Side-chain edits in a minibinder against an archaeal KEOPS complex component

Target sequence: MLLIEKIDNHCLLRLGFSNAIISDPEQTLKQLRSINNQTEVQLVKADLIAGPEHLQFAARNAFHSFKGKRRRSKSLAMELLLYISCQRQIAKAIRFLGVDSKDSRITIVALSESRAALEELAREAQSIVGGTPDDDLIEIQSEQRVARLQRSYGIPSRAMEAARFEGETDSSVLKRLIVERSALLDIQD

Starting binder, 63 residues: SELELKIFYFKFLSAYIKNYIKKIKKTYKETGDIEKVKIRIEDAVKLIKLHKKLGKVIIELAN

In silico complex, binder last:
Amino acid sequence: MLLIEKIDNHCLLRLGFSNAIISDPEQTLKQLRSINNQTEVQLVKADLIAGPEHLQFAARNAFHSFKGKRRRSKSLAMELLLYISCQRQIAKAIRFLGVDSKDSRITIVALSESRAALEELAREAQSIVGGTPDDDLIEIQSEQRVARLQRSYGIPSRAMEAARFEGETDSSVLKRLIVERSALLDIQD
Amino acid sequence: SELELKIFYFKFLSAYIKNYIKKIKKTYKETGDIEKVKIRIEDAVKLIKLHKKLGKVIIELAN
């Protein structure tokens, strides 16, 4: 199922693929961007996404940072990558979240003022990345995924326990901590 | 709006800090482990510093 959501003046596309065939990630991104010139597109490791809210809030914060005084990059697509990865440096964000040729579980994240442009991107994406559309790929669905995200984002178990509200699951706490880190990116030292 | 979004995060972080302080009290009461308490206080101080910085940003955006 395609997920195109309105966010302020923009729309956000979140589109996951399993068993993707990414032989040349740079060329793949170039092909995705050539579908139309109205989209800001990123291709990211699905395993490092902490759910749809992670992408939703990252997109909102990236848009505001990019249009405001706290811009950290040259394009909205790159600003988006910074906020998803919780990295303040583009090189680190690319190394952390960027797809390489070994990745088979990927997510396309795109912003546009035009919903139609995102719908066109969504229709053409599978022929470019291969694999199978998988809407659940970005959800935190296992303890292995929780551990992977904790390790990758540097969130120790003591931080999880300290942040936990009564009755809150591991996945909920972890998602919230990642979203908060992303949200506060432009004010951290 | 950016202002509304940052106010939302400010309120959320306030609740998080309150919960964090409760857990510090619980840790001391249950274990008496001073070193564990020190670590948790250091983490709480980091959160409070972020909360204050966010407040300053909110005031700047409101102007």
């Amino acid at each position: 199922m395609l997920l195109i959501e309105k966010i302020d003046n923009h729309c956000l596309l979140r589109l996951g693929f399993s068993n993707a065939i990414i032989s040349d990630p740079e060329q793949t991104l170039k092909q995705l961007r050539s579908i139309n010139n109205q989209t800001e597109v990123q291709l990211v490791k699905a395993d490092l996404i902490a759910g749809p809210e992670h992408l939703q809030f990252a997109a909102r914060n990236a848009f505001h940072s990019f249009k405001g005084k706290r811009r950290r990059s040259k394009s909205l697509a790159m600003e988006l990558l910074l906020y998803i990865s919780c990295q303040r440096q583009i090189a680190k964000a690319i190394r952390f979240l960027g797809v390489d040729s070994k990745d088979s579980r990927i997510t396309i994240v795109a912003l546009s003022e035009s919903r139609a442009a995102l719908e066109e991107l969504a229709r053409e994406a599978q022929s470019i990345v291969g694999g199978t559309p998988d809407d659940d790929l970005i959800e935190i669905q296992s303890e292995q995924r929780v551990a992977r995200l904790q390790r990758s984002y540097g969130i120790p178990s003591r931080a999880m326990e300290a942040a936990r509200f009564e009755g809150e699951t591991d996945s909920s706490v972890l998602k919230r901590l990642i979203v908060e880190r992303s949200a506060l990116l432009d004010i951290q030292d | 709006s950016e202002l509304e979004l940052k106010i939302f995060y400010f309120k959320f972080l306030s609740a998080y800090i309150k919960n964090y302080i409760k857990k510090i009290k619980k840790t001391y009461k249950e274990t008496g482990d001073i070193e564990k308490v020190k670590i948790r206080i250091e983490d709480a101080v980091k959160l409070i510093k972020l909360h204050k910085k966010l407040g300053k940003v909110i005031i700047e955006l409101a102007n």

The site on this KEOPS component was mostly helical, running from Phe57, Asn61 and His64 across residues 176 to 187 to the region of Arg158 to Phe165. The binder's first helix lay along it, and its second reached the target's Arg158 and Ile187. All structures and binding effects described here, however plausible, were computed rather than measured. Each step was compared with the working design, the best so far, and every edit refers to the binder.

The first step, Leu5Val, was expected to reduce affinity. Leu5, in the first helix, had packed against the target's Phe57 and Arg60, and the variant could not be placed reliably. Valine is shorter and less suited to a helix, either of which may have mattered.

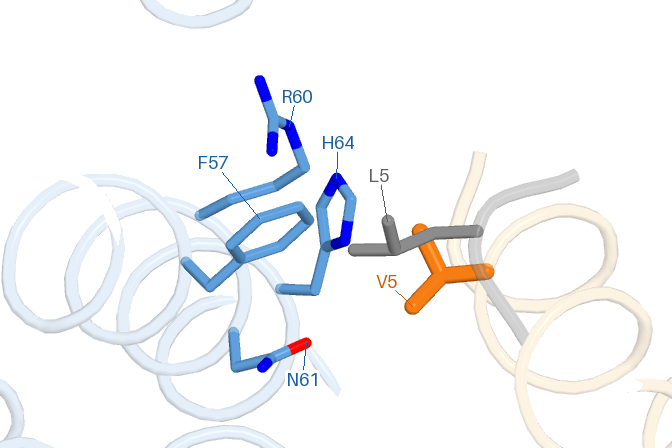
Leu5Val beside target Phe57, Arg60, Asn61 and His64, with the old side chain gray, the new one orange and target residues blue. Only one of the repeated predictions is pictured each time, with dashes for its possible hydrogen bonds; the text follows the consensus of the predictions, so the two can differ.

With Tyr20Glu, predicted binding was weaker. The tyrosine had rested on the target's Ala162 from farther along the first helix, and the variant's position was uncertain. An acid may have been unwelcome near the target's Glu161.

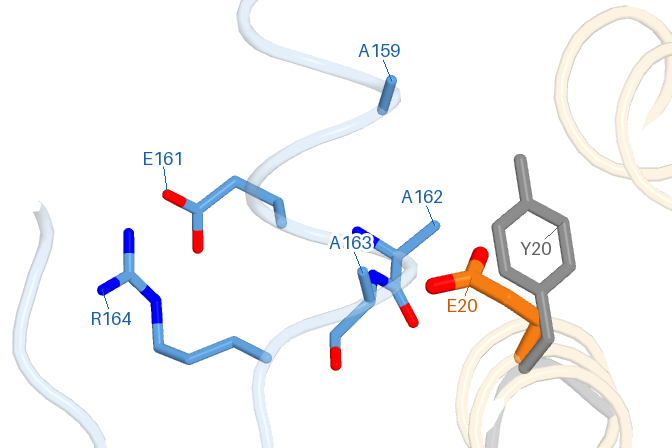
Tyr20Glu laid onto the earlier pose, near target Glu161, Ala162 and Ala163.

Glu2Tyr was predicted to be deleterious. Near the binder's amino terminus, Glu2 had packed on the target's His64 and formed a salt bridge with Arg70, despite lying close to Asp186. Tyrosine could not supply that charge pairing, although no dependable model emerged to test this explanation.

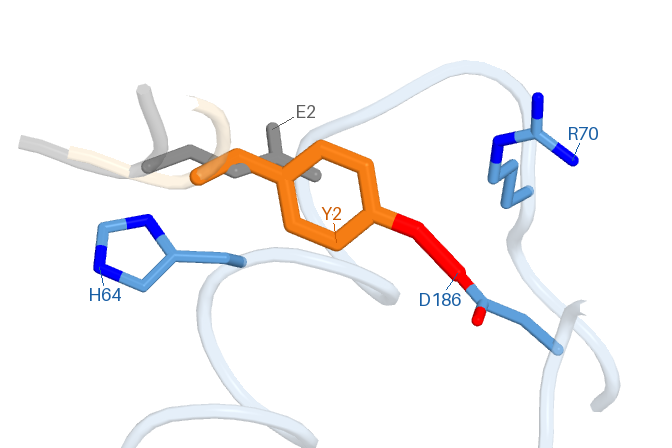
Glu2Tyr with target His64, Arg70 and Asp186.

Tyr9Phe was expected to enhance affinity and entered the working design. The tyrosine had packed on the target's Phe57, Asn61 and Ala183 and hydrogen-bonded to Asn61. Phenylalanine gave up Asn61, kept Phe57 and Ala183, and added Val179, while the binder's Ile39 lost contact with target Arg158. This largely nonpolar patch apparently suited a bare ring better than one bearing a hydroxyl.

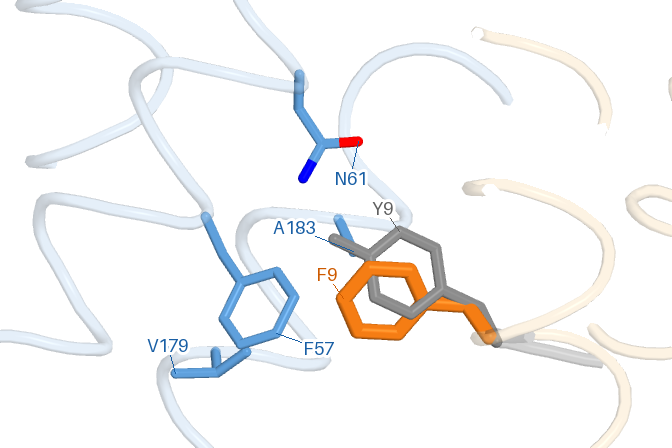
Tyr9Phe among target Phe57, Asn61, Val179 and Ala183.

Lys6Asn was predicted to be very harmful. Lys6 had formed a salt bridge with the target's Asp186 while lying near the like-charged Arg70. The variant had no trustworthy placement, but a short, neutral amide would forfeit the bridge, which probably outweighed any relief from repulsion.

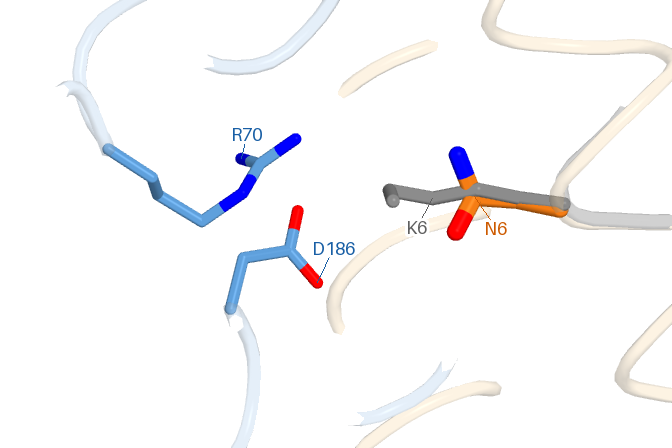
Lys6Asn superposed on the earlier pose, with target Arg70 and Asp186.

Predicted binding was stronger with Phe12Met, which was carried forward. Phe12, midway along the first helix, had packed on the target's Arg176 and Glu180. Methionine touched only Glu180, but the neighboring binder residue Leu13 gained packing on target Leu184. A slimmer, flexible side chain may have let the helix settle more closely.

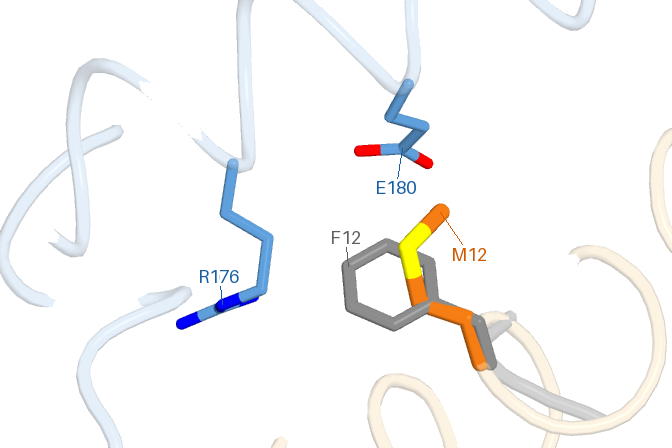
Phe12Met beside target Arg176 and Glu180.

The next step, Glu2His, was expected to reduce affinity. By then Glu2 only packed on the target's His64, and histidine did the same, so the contacts did not explain the result. As with tyrosine, the loss of a negative charge was a possible cause.

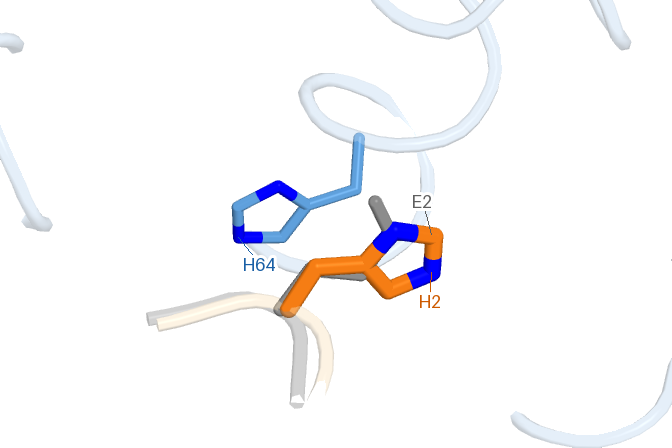
Glu2His next to target His64.

Tyr20Arg/Arg40Asp was predicted to be beneficial, and both edits were retained. Arg20 only grazed the target's Ala162 and Ala163, whereas the tyrosine had packed on Ala162. In the second helix, Arg40 had scarcely reached Ala162, and the aspartate replacing it formed a salt bridge with target Arg158. That complementary charge was a plausible source of the gain, but neither edit was tested alone.

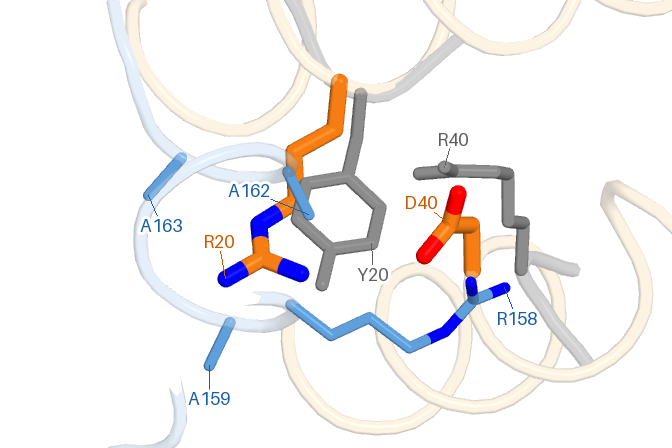
Tyr20Arg/Arg40Asp with target Arg158, Ala159, Ala162 and Ala163.

For Ala15Leu/Lys53His, predicted binding was much weaker. Ala15 had only brushed the target's Phe165, while Lys53, in the second helix, had packed on Ile187 and hydrogen-bonded to its backbone. The complex could not be modelled with confidence. Leucine may have crowded the interface, or histidine may have lacked the reach of lysine, and the two effects could not be separated.

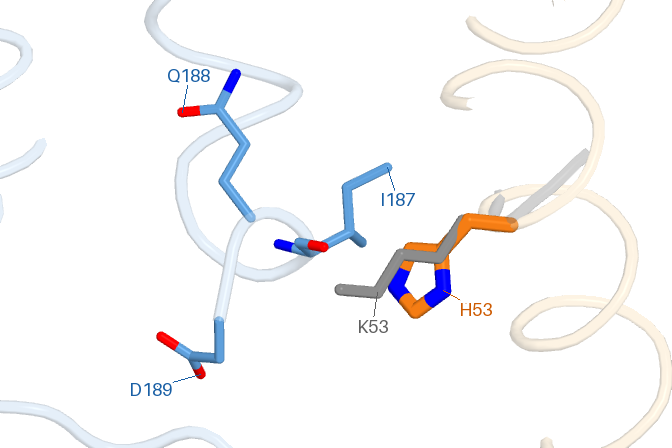
Lys53His laid onto the earlier pose, near target Ile187, Gln188 and Asp189.

Glu2Arg was predicted to be harmful. Arginine kept the packing on the target's His64, but exchanged the glutamate's unfavorable proximity to Asp186 for one to Arg70. The binder's Ile39, which had regained contact with target Arg158, lost it again. Since tyrosine, histidine and arginine all fared worse, an acid seemed preferable here, perhaps because of Arg70 or because negative charge stabilizes the start of a helix.

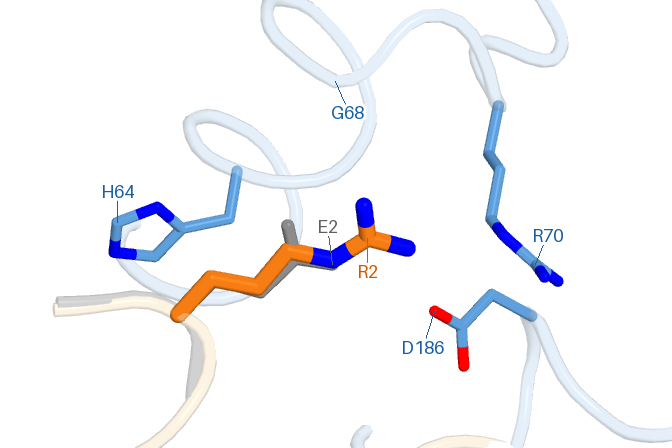
Glu2Arg with target His64, Arg70 and Asp186.

Leu5Ala/Phe9Met was expected to reduce affinity sharply. Leu5 had packed on the target's Phe57, Arg60 and Asn61, whereas alanine made only glancing contact with His64. Met9 kept Ala183 but traded Phe57 and Val179 for Glu180. Both positions thus left Phe57, a loss apparently not offset when the binder's Arg20 gained packing on target Ala162 and a hydrogen bond to its backbone.

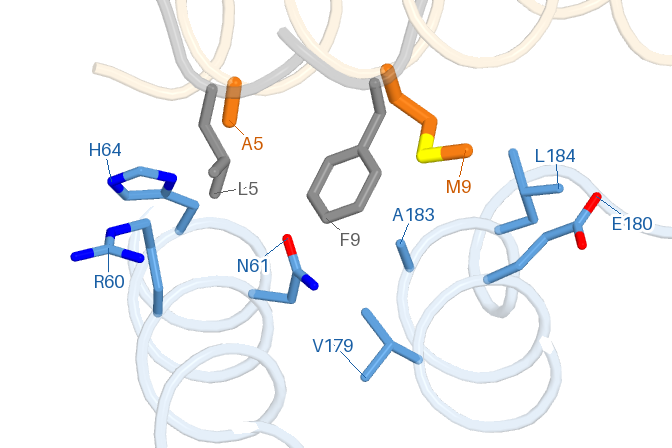
Leu5Ala/Phe9Met with target Arg60, Asn61, His64, Val179, Glu180 and Ala183.

Leu5Ala alone was predicted to be strongly deleterious. No reliable arrangement was found once a methyl group replaced the leucine lying against the target's Phe57, Arg60 and Asn61. Alanine favors helices, so lost bulk was the likelier problem, as it may have been for valine. This edit could have accounted for the preceding result, leaving the effect of Phe9Met unresolved.

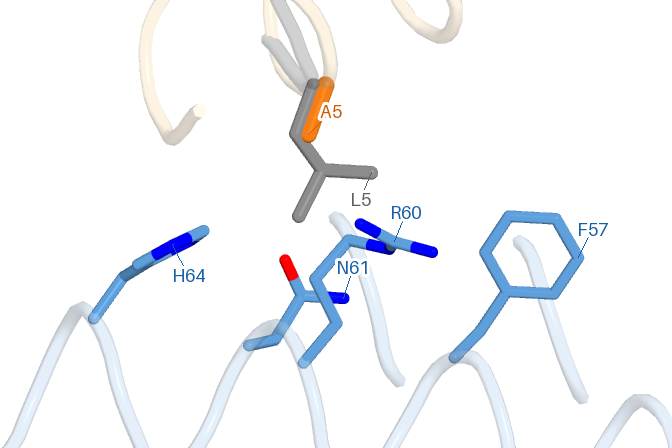
Leu5Ala beside target Phe57, Arg60, Asn61 and His64.

Ser1Tyr gave weaker predicted binding. The serine, just ahead of the first helix, had hardly touched the target's Asp8 and His64, while tyrosine packed on Asp8 and Asn9. The added contact did not explain the outcome, although serine's ability to cap a helix may have been missed.

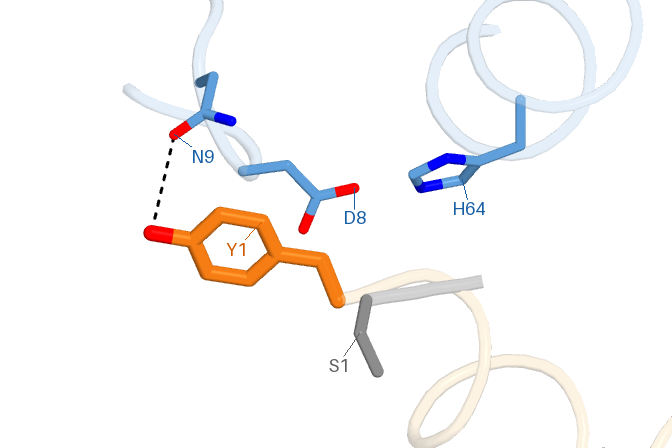
Ser1Tyr near target Asp8, Asn9 and His64.

In the second helix, Leu54Phe was expected to reduce affinity. Leucine had packed on the target's Ile187, and the ring reached Ala183 and Leu184 as well. The binder also gained packing of Lys6 on target Asp186 and of Leu50 on Ile187. However, its Leu13 left Leu184, Ile39 left Arg158, and Lys53 lost its hydrogen bond to the Ile187 backbone. The larger side chain seemed to make room at the expense of existing contacts.

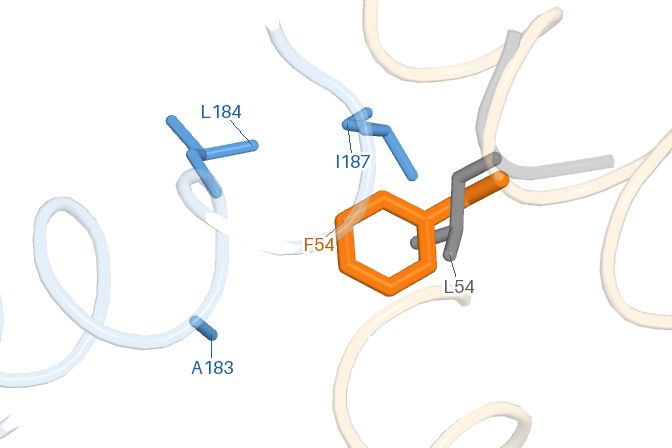
Leu54Phe with target Ala183, Leu184 and Ile187.

Val57Glu was predicted to be highly deleterious. Val57, near the end of the second helix, had packed on the target's Arg70 and Ile187, and the variant could not be positioned with any certainty. Although glutamate might have paired with Arg70, placing a charge against the nonpolar Ile187 was probably too costly.

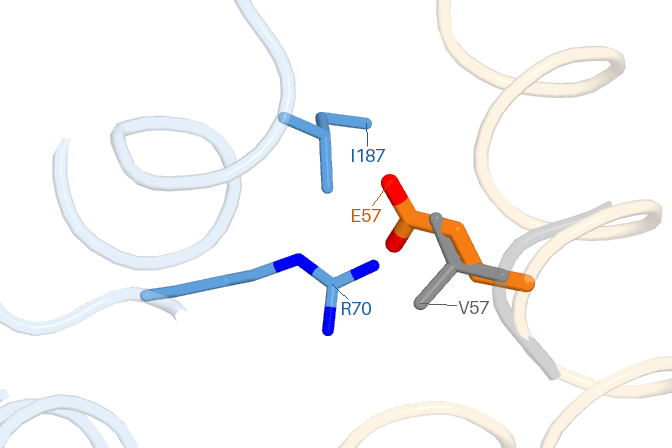
Val57Glu overlaid on the earlier pose, with target Arg70 and Ile187.

Tyr16Asn was predicted to be helpful and joined the working design. The tyrosine had by then packed only on the target's Arg176, and asparagine instead hydrogen-bonded to Glu180. A compact hydrogen-bond donor appeared to suit this charged surface better than a large ring, even though the binder's Lys53 lost its bond to the backbone of target Ile187.

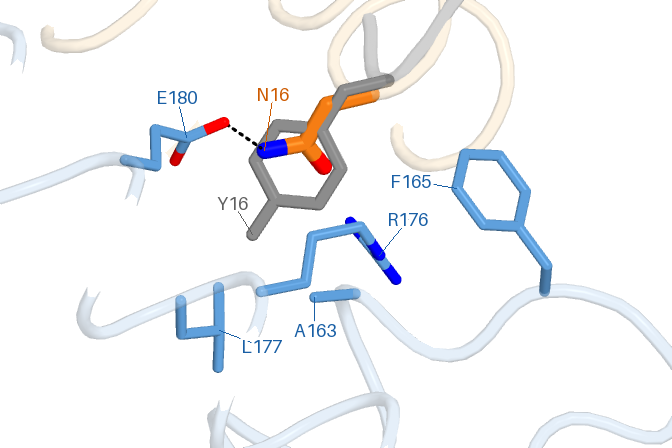
Tyr16Asn among target Ala163, Phe165, Arg176, Leu177 and Glu180.

With Leu54Tyr, predicted binding was weaker. The binder shifted, and the tyrosine barely reached the target's Asn61 instead of packing on Ile187. The binder's Arg20 gained a salt bridge with target Glu180, and Lys23 gained packing on Ala162. However, Leu5 left the target's Phe57 and Asn61, and Glu2 left His64 and approached the like-charged Asp8. As with phenylalanine, a ring seemed too bulky for this position.

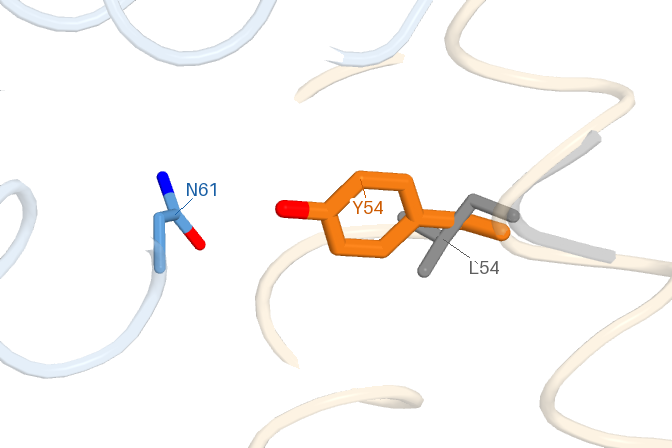
Leu54Tyr near target Asn61, with the old binder laid onto the new pose.

Asn19Phe/Lys23Arg was expected to reduce affinity. Asn19 had hydrogen-bonded to the target backbone at Ala163 and Arg164 and packed on Phe165, and phenylalanine kept only the packing. Lys23 had bonded to the backbone at Glu161 and Arg164, and arginine kept only the bond to Glu161. The lost hydrogen bonds offered a likely explanation, though neither edit could be singled out.

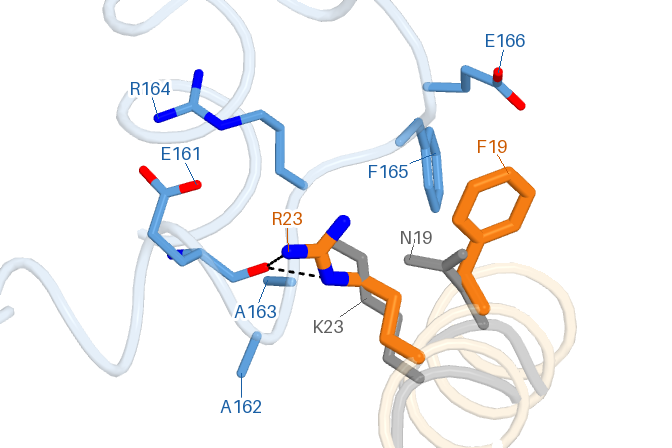
Asn19Phe/Lys23Arg along target residues Glu161 to Glu166.

The best design overall carried Tyr9Phe/Phe12Met/Tyr16Asn/Tyr20Arg/Arg40Asp. Its predicted binding was much stronger than that of the starting binder, and its interface was modelled with confidence.

Final sequence: SELELKIFFFKMLSANIKNRIKKIKKTYKETGDIEKVKIDIEDAVKLIKLHKKLGKVIIELAN

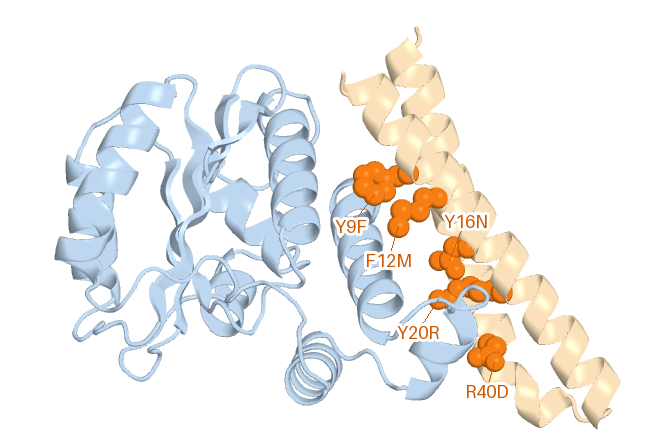
The final complex, with the target pale blue, the binder pale orange and side chains that differ from the start as orange spheres.

The predictions favored a binder that covered the target's two nonpolar patches with closely fitting side chains. Around target Phe57, this meant leucine at binder position 5 and phenylalanine at 9, alongside the unvaried Phe8. Around target Ile187, it meant leucine at 54 and valine at 57. Between them, methionine at 12 was preferred to phenylalanine, with the binder's Leu13 resting on target Leu184.

Among polar positions, the predictions favored glutamate at 2, lysine at 6 opposite target Asp186, and asparagine at 16 opposite Glu180. Supported only by paired edits were arginine at 20 with aspartate at 40, the latter facing target Arg158, and the retention of Ala15 with Lys53 and of Asn19 with Lys23, which bonded to the target backbone around Arg164. They disfavored shortening Leu5, removing the charge at 2 or 6, placing glutamate at 20 or 57, and introducing aromatic rings at 1 or 54, even where a ring added contacts.